The target was mouse Mediator of RNA polymerase II transcription subunit 31: AAAVAMETDDAGNRLRFQLELEFVQCLANPNYLNFLAQRGYFKDKAFVNYLKYLLYWKEPEYAKYLKYPQCLHMLELLQYEHFRKELVNAQCAKFIDEQQILHWQHYSRKRVRLQQALAEQQQQNNTAGK

The starting design was an antibody Fv: VH: QVQLQESGPGLVKPSETLSLTCTVSGFSDDFYLLHWVRQAPGKGLEWLGVIRRSGSATYNTPFTSRLTISVDTSKNQFSLKLSSVTAADTAVYYCARSFPREITHWGQGTLVTVSS VL: EIVLTQSPDFQSVTPKEKVTITCRASQSDIASFHWYQQKPDQSPKLLIKHVNMLASGIPSRFSGSGSGTDFTLTINSLEAEDAATYYCQQGKGSPWTFGQGTKLEIK

Computed backbone of the complex, before any changes:
Amino acid sequence: AAAVAMETDDAGNRLRFQLELEFVQCLANPNYLNFLAQRGYFKDKAFVNYLKYLLYWKEPEYAKYLKYPQCLHMLELLQYEHFRKELVNAQCAKFIDEQQILHWQHYSRKRVRLQQALAEQQQQNNTAGK
Amino acid sequence: QVQLQESGPGLVKPSETLSLTCTVSGFSDDFYLLHWVRQAPGKGLEWLGVIRRSGSATYNTPFTSRLTISVDTSKNQFSLKLSSVTAADTAVYYCARSFPREITHWGQGTLVTVSS
Amino acid sequence: EIVLTQSPDFQSVTPKEKVTITCRASQSDIASFHWYQQKPDQSPKLLIKHVNMLASGIPSRFSGSGSGTDFTLTINSLEAEDAATYYCQQGKGSPWTFGQGTKLEIK
């Protein structure tokens, strides 16, 4: 049976892009950060250098793909050894998780207010355009 | 396999516009960056600028007034126009593709000579 | 703009010996830092990506290292085909920049 032709270089690049996109966004999850810390990944020099490499996701051409841009904040914190050491403690993960919940609550309120303001502006524009 | 090929005139008169086109096989994803890099004879590599598939371009500072990079995604091409050329613009011009931040593929290069 | 300054500009080296080429950056915290090899009348070829990772198909005698502003390309047990010009390059900031190059000849 004929197999679907694969572009080895471009297919490899798409896979790398997708895997790194998924991984960098997982860094927003404090339980995943605690998991990585407990497994000793932050003690591995190569892994820490890989985290520095992932900072390219801050560039606009890559940041635009992030569904969870707060992962970039976590990535910046992960550049600090003190932060990496604290992540072994499950209470650190719980504290970060609570701060993210509060941030999301504020974002949700801002989004609702913006939607309401746009709806009011649209009504005003329709009335004025008469 | 990815291939890049430069094309355009090899001789340009001073004060005129240098125009080159690069044809890129496998130009389908918008996370690739497309570059122009030049090398004057016997000299080092000089980055000219980059363009994204969206058409958004960034130029090296000395070239911002003279250089335009554009993309035609329907033809898998991007191009360079450098206005008001002088003999200092004589160089081998390379097109290149990067992903994510390292340049992994280079064209063969094309020599452009600026001479009367 | 991040300026990359390579040292030396030129080096003539005996085969089988170790070669070290340095590149100094005007700013720190560069992870998008790469090395290219260019042989006469050829296009550049990626050697080392992201400070210390070998590019595909590059022999293990090549290695890269660096921290802060100082980066190094090392060639262990130099071979005749390694005669080339070597460039460092950063992709952290716009514009992207290259070092001025280091020409390596084999005695």

Its heavy chain paired charges with target D10, R14, R16, E61 and K64, and set heavy F31, F99 and P100 against a surface including target F17, Y53 and Y56. The light chain met target K52 and Y53. All structures and binding effects here came from computation, not experiment.

Numbering is sequential along each chain. Binder residues are marked heavy or light, and the working design is the best obtained up to a given round.

## Round 1

Replacing Y with H at heavy position 32 and L with K at heavy 33 was predicted to reduce affinity slightly, and neither was kept. The lysine formed salt bridges with target E59 and E61, but heavy R101 lost its own to E61. The histidine preserved the tyrosine's hydrogen bond to target N13 but not that to D10. Such losses may have outweighed the new charge pairs.

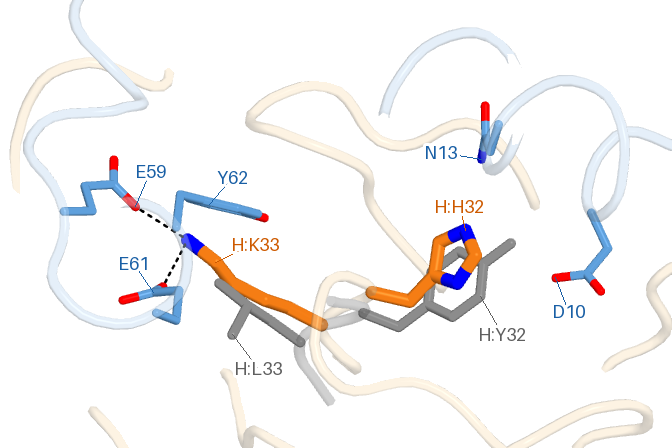
Heavy Y32H and L33K near target D10, N13, E59 and E61, with old side chains gray, new ones orange and target residues blue. The close-ups each come from a single predicted structure, whose polar contacts are dashed; the text counts only contacts that most of the models share.

## Round 2

With D to A at heavy position 30 and A to Q at light 31, binding was expected to stay about the same, so the working design stood. Alanine gave up a salt bridge to target K64 and a hydrogen bond to Y65, suggesting that these were dispensable. Glutamine rested against target K52 as its predecessor had.

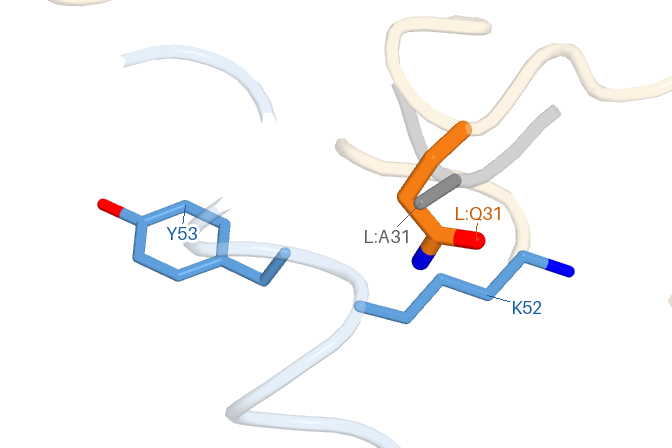
Light A31Q beside target K52 and Y53.

## Round 3

The binder was modified by G to Y at heavy position 26 and R to V at heavy 101, and its predicted affinity fell slightly. Tyrosine added packing against target E7 and D10 and a hydrogen bond to R14. Valine still touched target Y56, but the salt bridges from heavy R101 and R52 to target E61 both disappeared, a plausible cost. The pair was dropped.

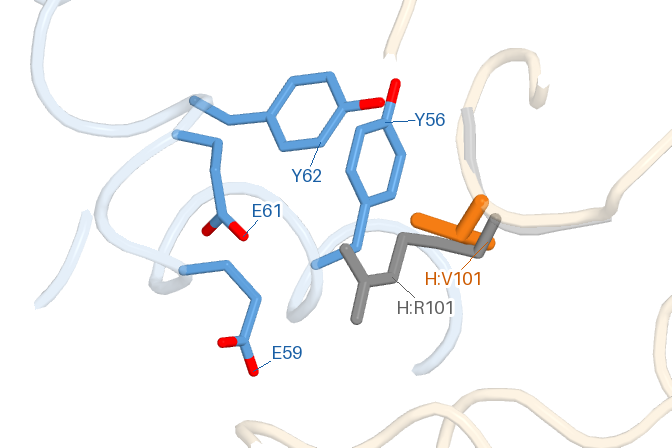
Heavy R101V with target Y56, E59, E61 and Y62.

## Round 4

Introducing D to Y at heavy position 30 and P to E at heavy 100 sharply lowered predicted affinity, and both were discarded. The aspartate had engaged target K64 and Y65, and the proline Y53, Y56 and Y62. The variant could not be placed reliably, so an acid's poor fit among those tyrosines remained conjecture.

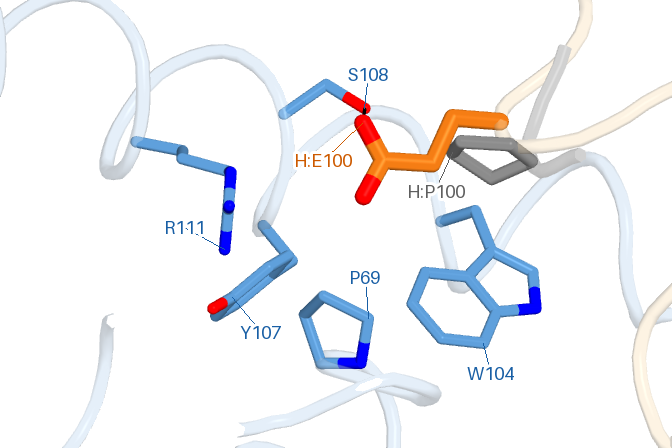
Heavy P100E, with the old binder laid onto the new pose, and target P69, W104, Y107, S108 and R111.

## Round 5

For L to K at heavy position 33 with A to V at light 31, the computed effect was favorable, and this became the working design. Where leucine had only leaned on target E61, lysine bridged both E59 and E61, while heavy R101 moved its salt bridge to E59. Valine extended the alanine's contact with target K52 to N49 and Y53. Charge matching and fuller packing may both have helped.

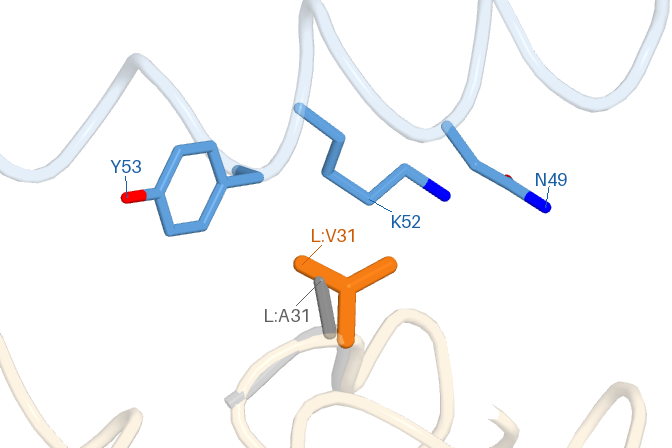
Light A31V near target N49, K52 and Y53, with the old binder laid onto the new pose.

## Round 6

The variant with R to V at heavy position 101 and S to A at light 56 was predicted to be affinity-reducing and was set aside. Valine lay against target Y53 and Y56, alanine reached target V4, and the binder shifted. As in round 3, hydrophobic contact apparently did not repay the arginine's lost salt bridge, here to target E59.

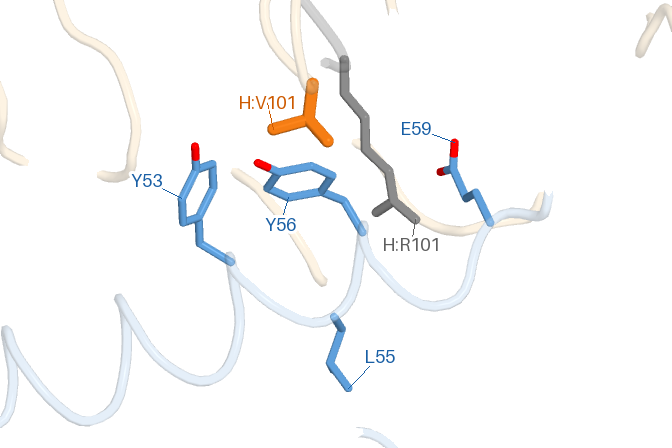
Heavy R101V with target Y53, L55, Y56 and E59.

## Round 7

With D to E at heavy position 29 and T to D at heavy 104, binding was expected to improve, and both were carried forward. Glutamate, one methylene longer, kept the salt bridge to target R14 and also packed against it. The new aspartate grazed target N13, whereas threonine had made no lasting contact. Their contributions were not separated.

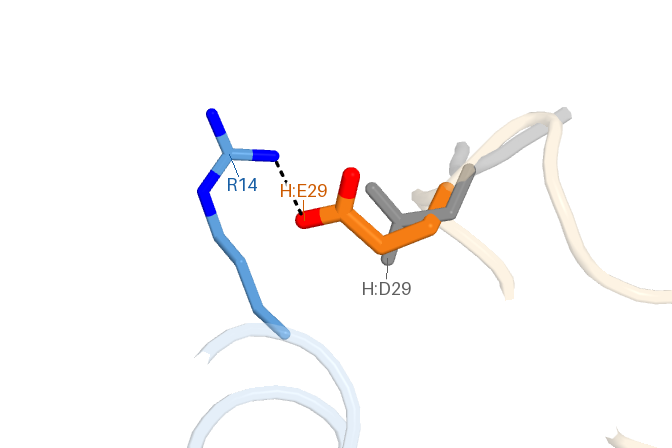
Heavy D29E beside target R14.

## Round 8

The binder received D to G at heavy position 30, S to Y at light 32 and K to E at light 92, and its predicted affinity rose slightly. All three entered the working design. Unlike the serine, tyrosine reached target Y53 and Y56, packing against them and hydrogen-bonding to their backbone. Glycine surrendered a hydrogen bond to target Y65. Glutamate only brushed target K52, though its charge presumably suited that neighbor.

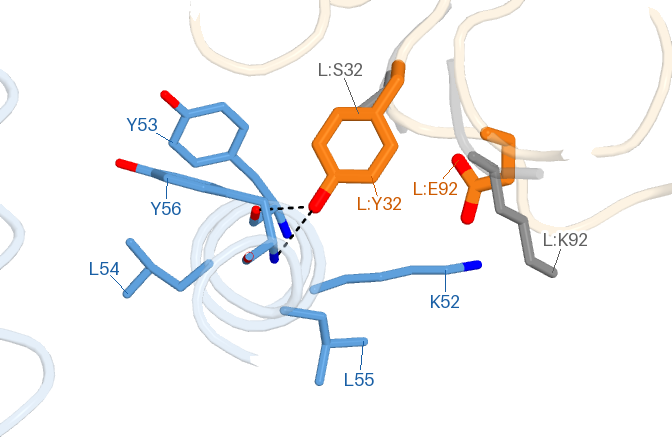
Light S32Y and K92E along target K52 through Y56.

## Round 9

Introducing F to L at heavy position 99 and H to E at heavy 105 lowered modelled affinity, and neither was retained. Phenylalanine had packed against target N13, F17, Y56 and Y62, of which leucine kept only N13. Glutamate brought a like charge near target D9, and heavy Y32 lost both hydrogen bonds. Thinner packing, repulsion or both could have been responsible.

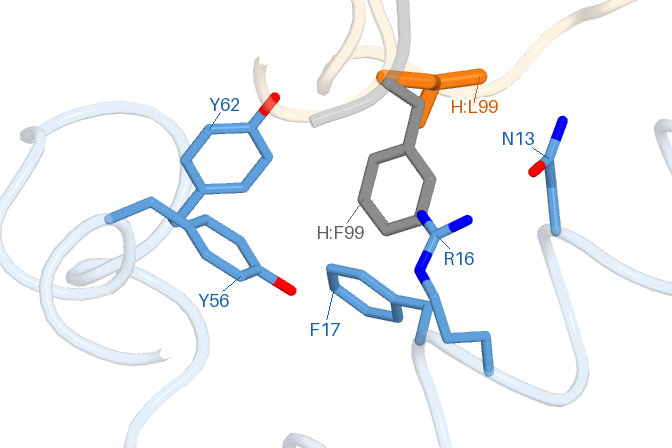
Heavy F99L among target N13, R16, F17, Y56 and Y62.

## Round 10

For L to W at heavy position 34, M to Q at light 53 and E to Q at light 92, the computed effect was roughly neutral, leaving the working design unchanged. The first two positions had no persistent target contact before or after. The third lost only a glancing touch on target K52, so its acid seemed unnecessary.

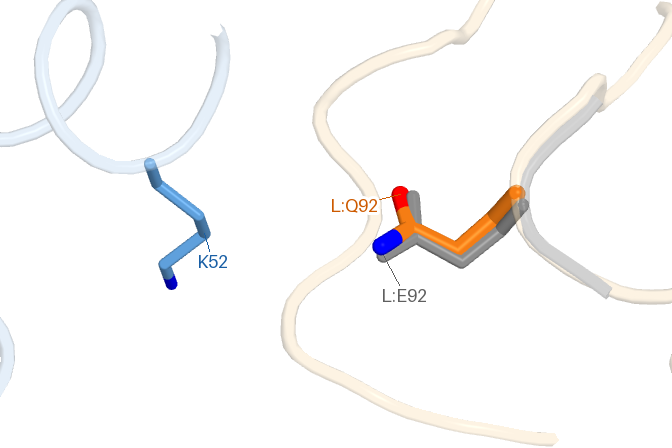
Light E92Q with target K52.

## Round 11

The variant with F to Y at heavy position 31 and Y to T at heavy 32 was predicted to be slightly affinity-reducing and was not kept. The new tyrosine preserved most of the phenylalanine's packing and hydrogen-bonded to the backbone of target R14. Threonine, probably too short, lost the hydrogen bonds to target D10 and N13.

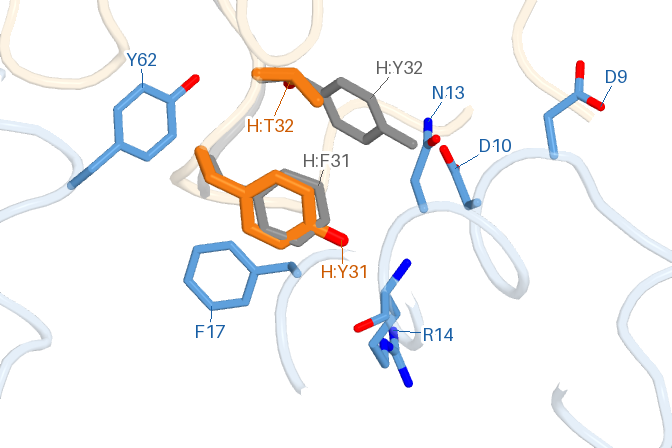
Heavy F31Y and Y32T with target D10, N13, R14, F17 and Y62.

## Round 12

With F to I at heavy position 31, F to M at heavy 99 and P to V at heavy 100, binding was expected to remain much the same, and the working design stood. Isoleucine left target N13, R14 and F17 to lie against E61, Y62 and Y65. Methionine packed only against target N13, while valine held Y53 and Y56. Heavy Y32 also lost its hydrogen bonds. The contacts did not explain this tolerance, although all three side chains remained hydrophobic.

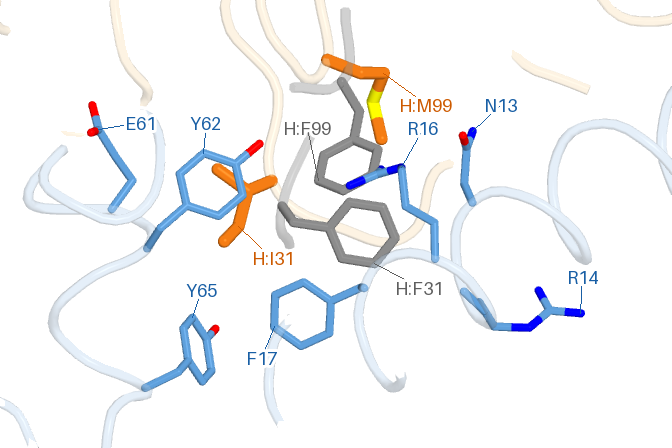
Heavy F31I and F99M with target N13, F17, E61, Y62 and Y65.

## Round 13

The heavy chain was modified by R to N at position 52, R to Y at 97 and F to S at 99, and predicted affinity fell steeply. Asparagine exchanged the salt bridge to target E61 for a hydrogen bond, tyrosine forfeited the bridge to D10, and serine shed the aromatic packing. Weakening three attachments together probably explained the size of the drop. None was adopted.

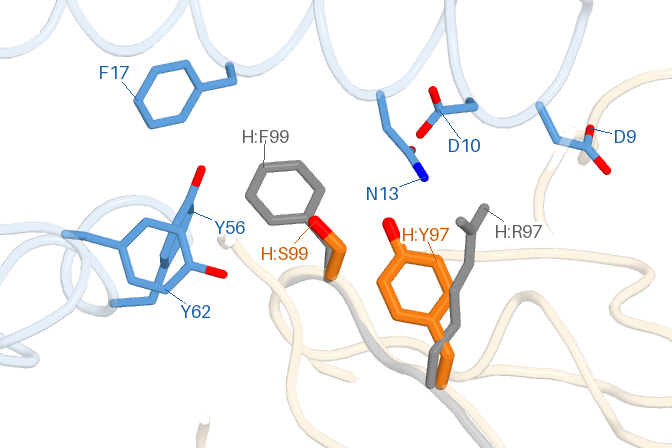
Heavy R97Y and F99S with target D10, N13, F17, Y56 and Y62.

## Round 14

Introducing E to W at heavy position 29 and P to Y at heavy 100 greatly lowered predicted affinity, and both were rejected. Tryptophan lay against target N13 and R14 without the salt bridge. Tyrosine kept the proline's partners and added target R16, F17 and E20, yet heavy F31 and Y32 lost contacts. Its bulk, or the loss of proline's rigidity, may have disturbed the loops.

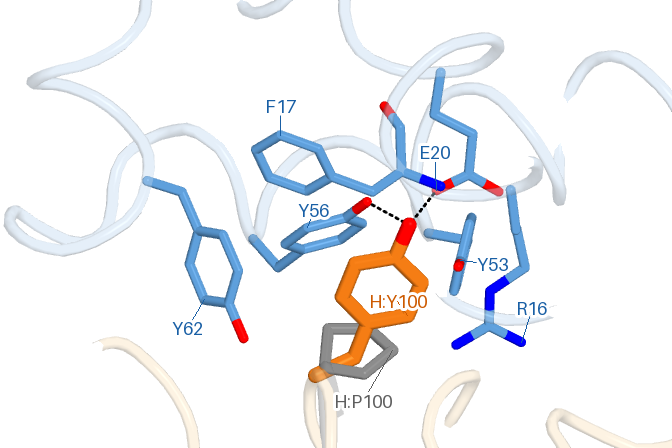
Heavy P100Y among target R16, F17, E20, Y53, Y56 and Y62.

## Round 15

For F to M at heavy position 31 with R to E at heavy 52, the computed effect was unfavorable, and the pair was dropped. Methionine retained packing against target N13 and F17. Glutamate replaced a salt bridge with a like charge beside target E59 and E61, and heavy K33 also lost its bridge to E61. Repulsion seemed the likelier cause, though it was not isolated.

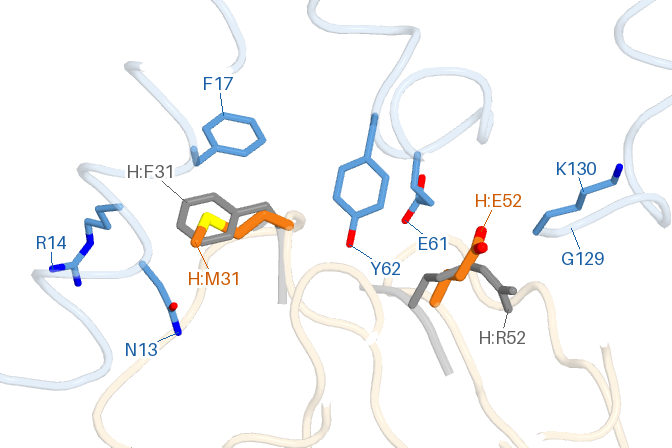
Heavy F31M and R52E with target N13, R14, F17, E61 and Y62.

## Final design and target preferences

The best design combined the replacements from rounds 5, 7 and 8 and was predicted to bind far better than the start, through a confidently modelled interface: VH: QVQLQESGPGLVKPSETLSLTCTVSGFSEGFYKLHWVRQAPGKGLEWLGVIRRSGSATYNTPFTSRLTISVDTSKNQFSLKLSSVTAADTAVYYCARSFPREIDHWGQGTLVTVSS VL: EIVLTQSPDFQSVTPKEKVTITCRASQSDIVYFHWYQQKPDQSPKLLIKHVNMLASGIPSRFSGSGSGTDFTLTINSLEAEDAATYYCQQGEGSPWTFGQGTKLEIK

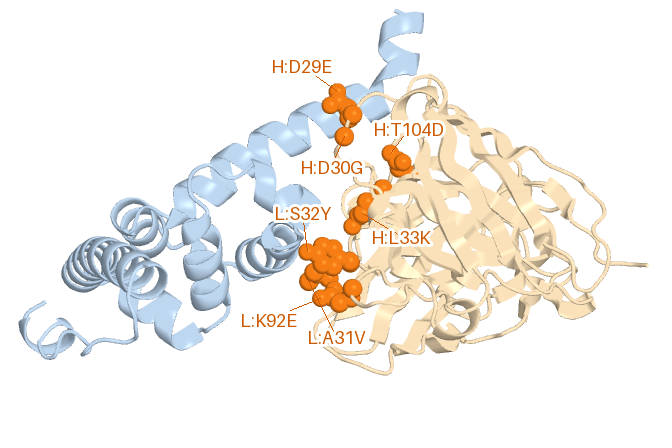
The final complex, with the target pale blue, the binder pale orange and side chains differing from the start as orange spheres.

The predictions favored complementary charges: basic side chains at heavy 33, 52 and 101 facing target E59 and E61, arginine at heavy 97 for target D10, and glutamate at heavy 29 for target R14. Heavy Y32 and D104 supplied hydrogen bonds to target N13.

Against target F17, Y53, Y56 and Y62, they favored hydrophobic, though not necessarily aromatic, residues at heavy 31 and 99 and a compact nonpolar one at heavy 100, supported by light V31 and Y32. Heavy 30 tolerated small residues.

Because replacements came in groups, what to avoid remained an inference: acids near target D9, E59 or E61, removal of the interface arginines, shorter side chains at heavy 32, a small polar residue at heavy 99, and charge or bulk at heavy 100.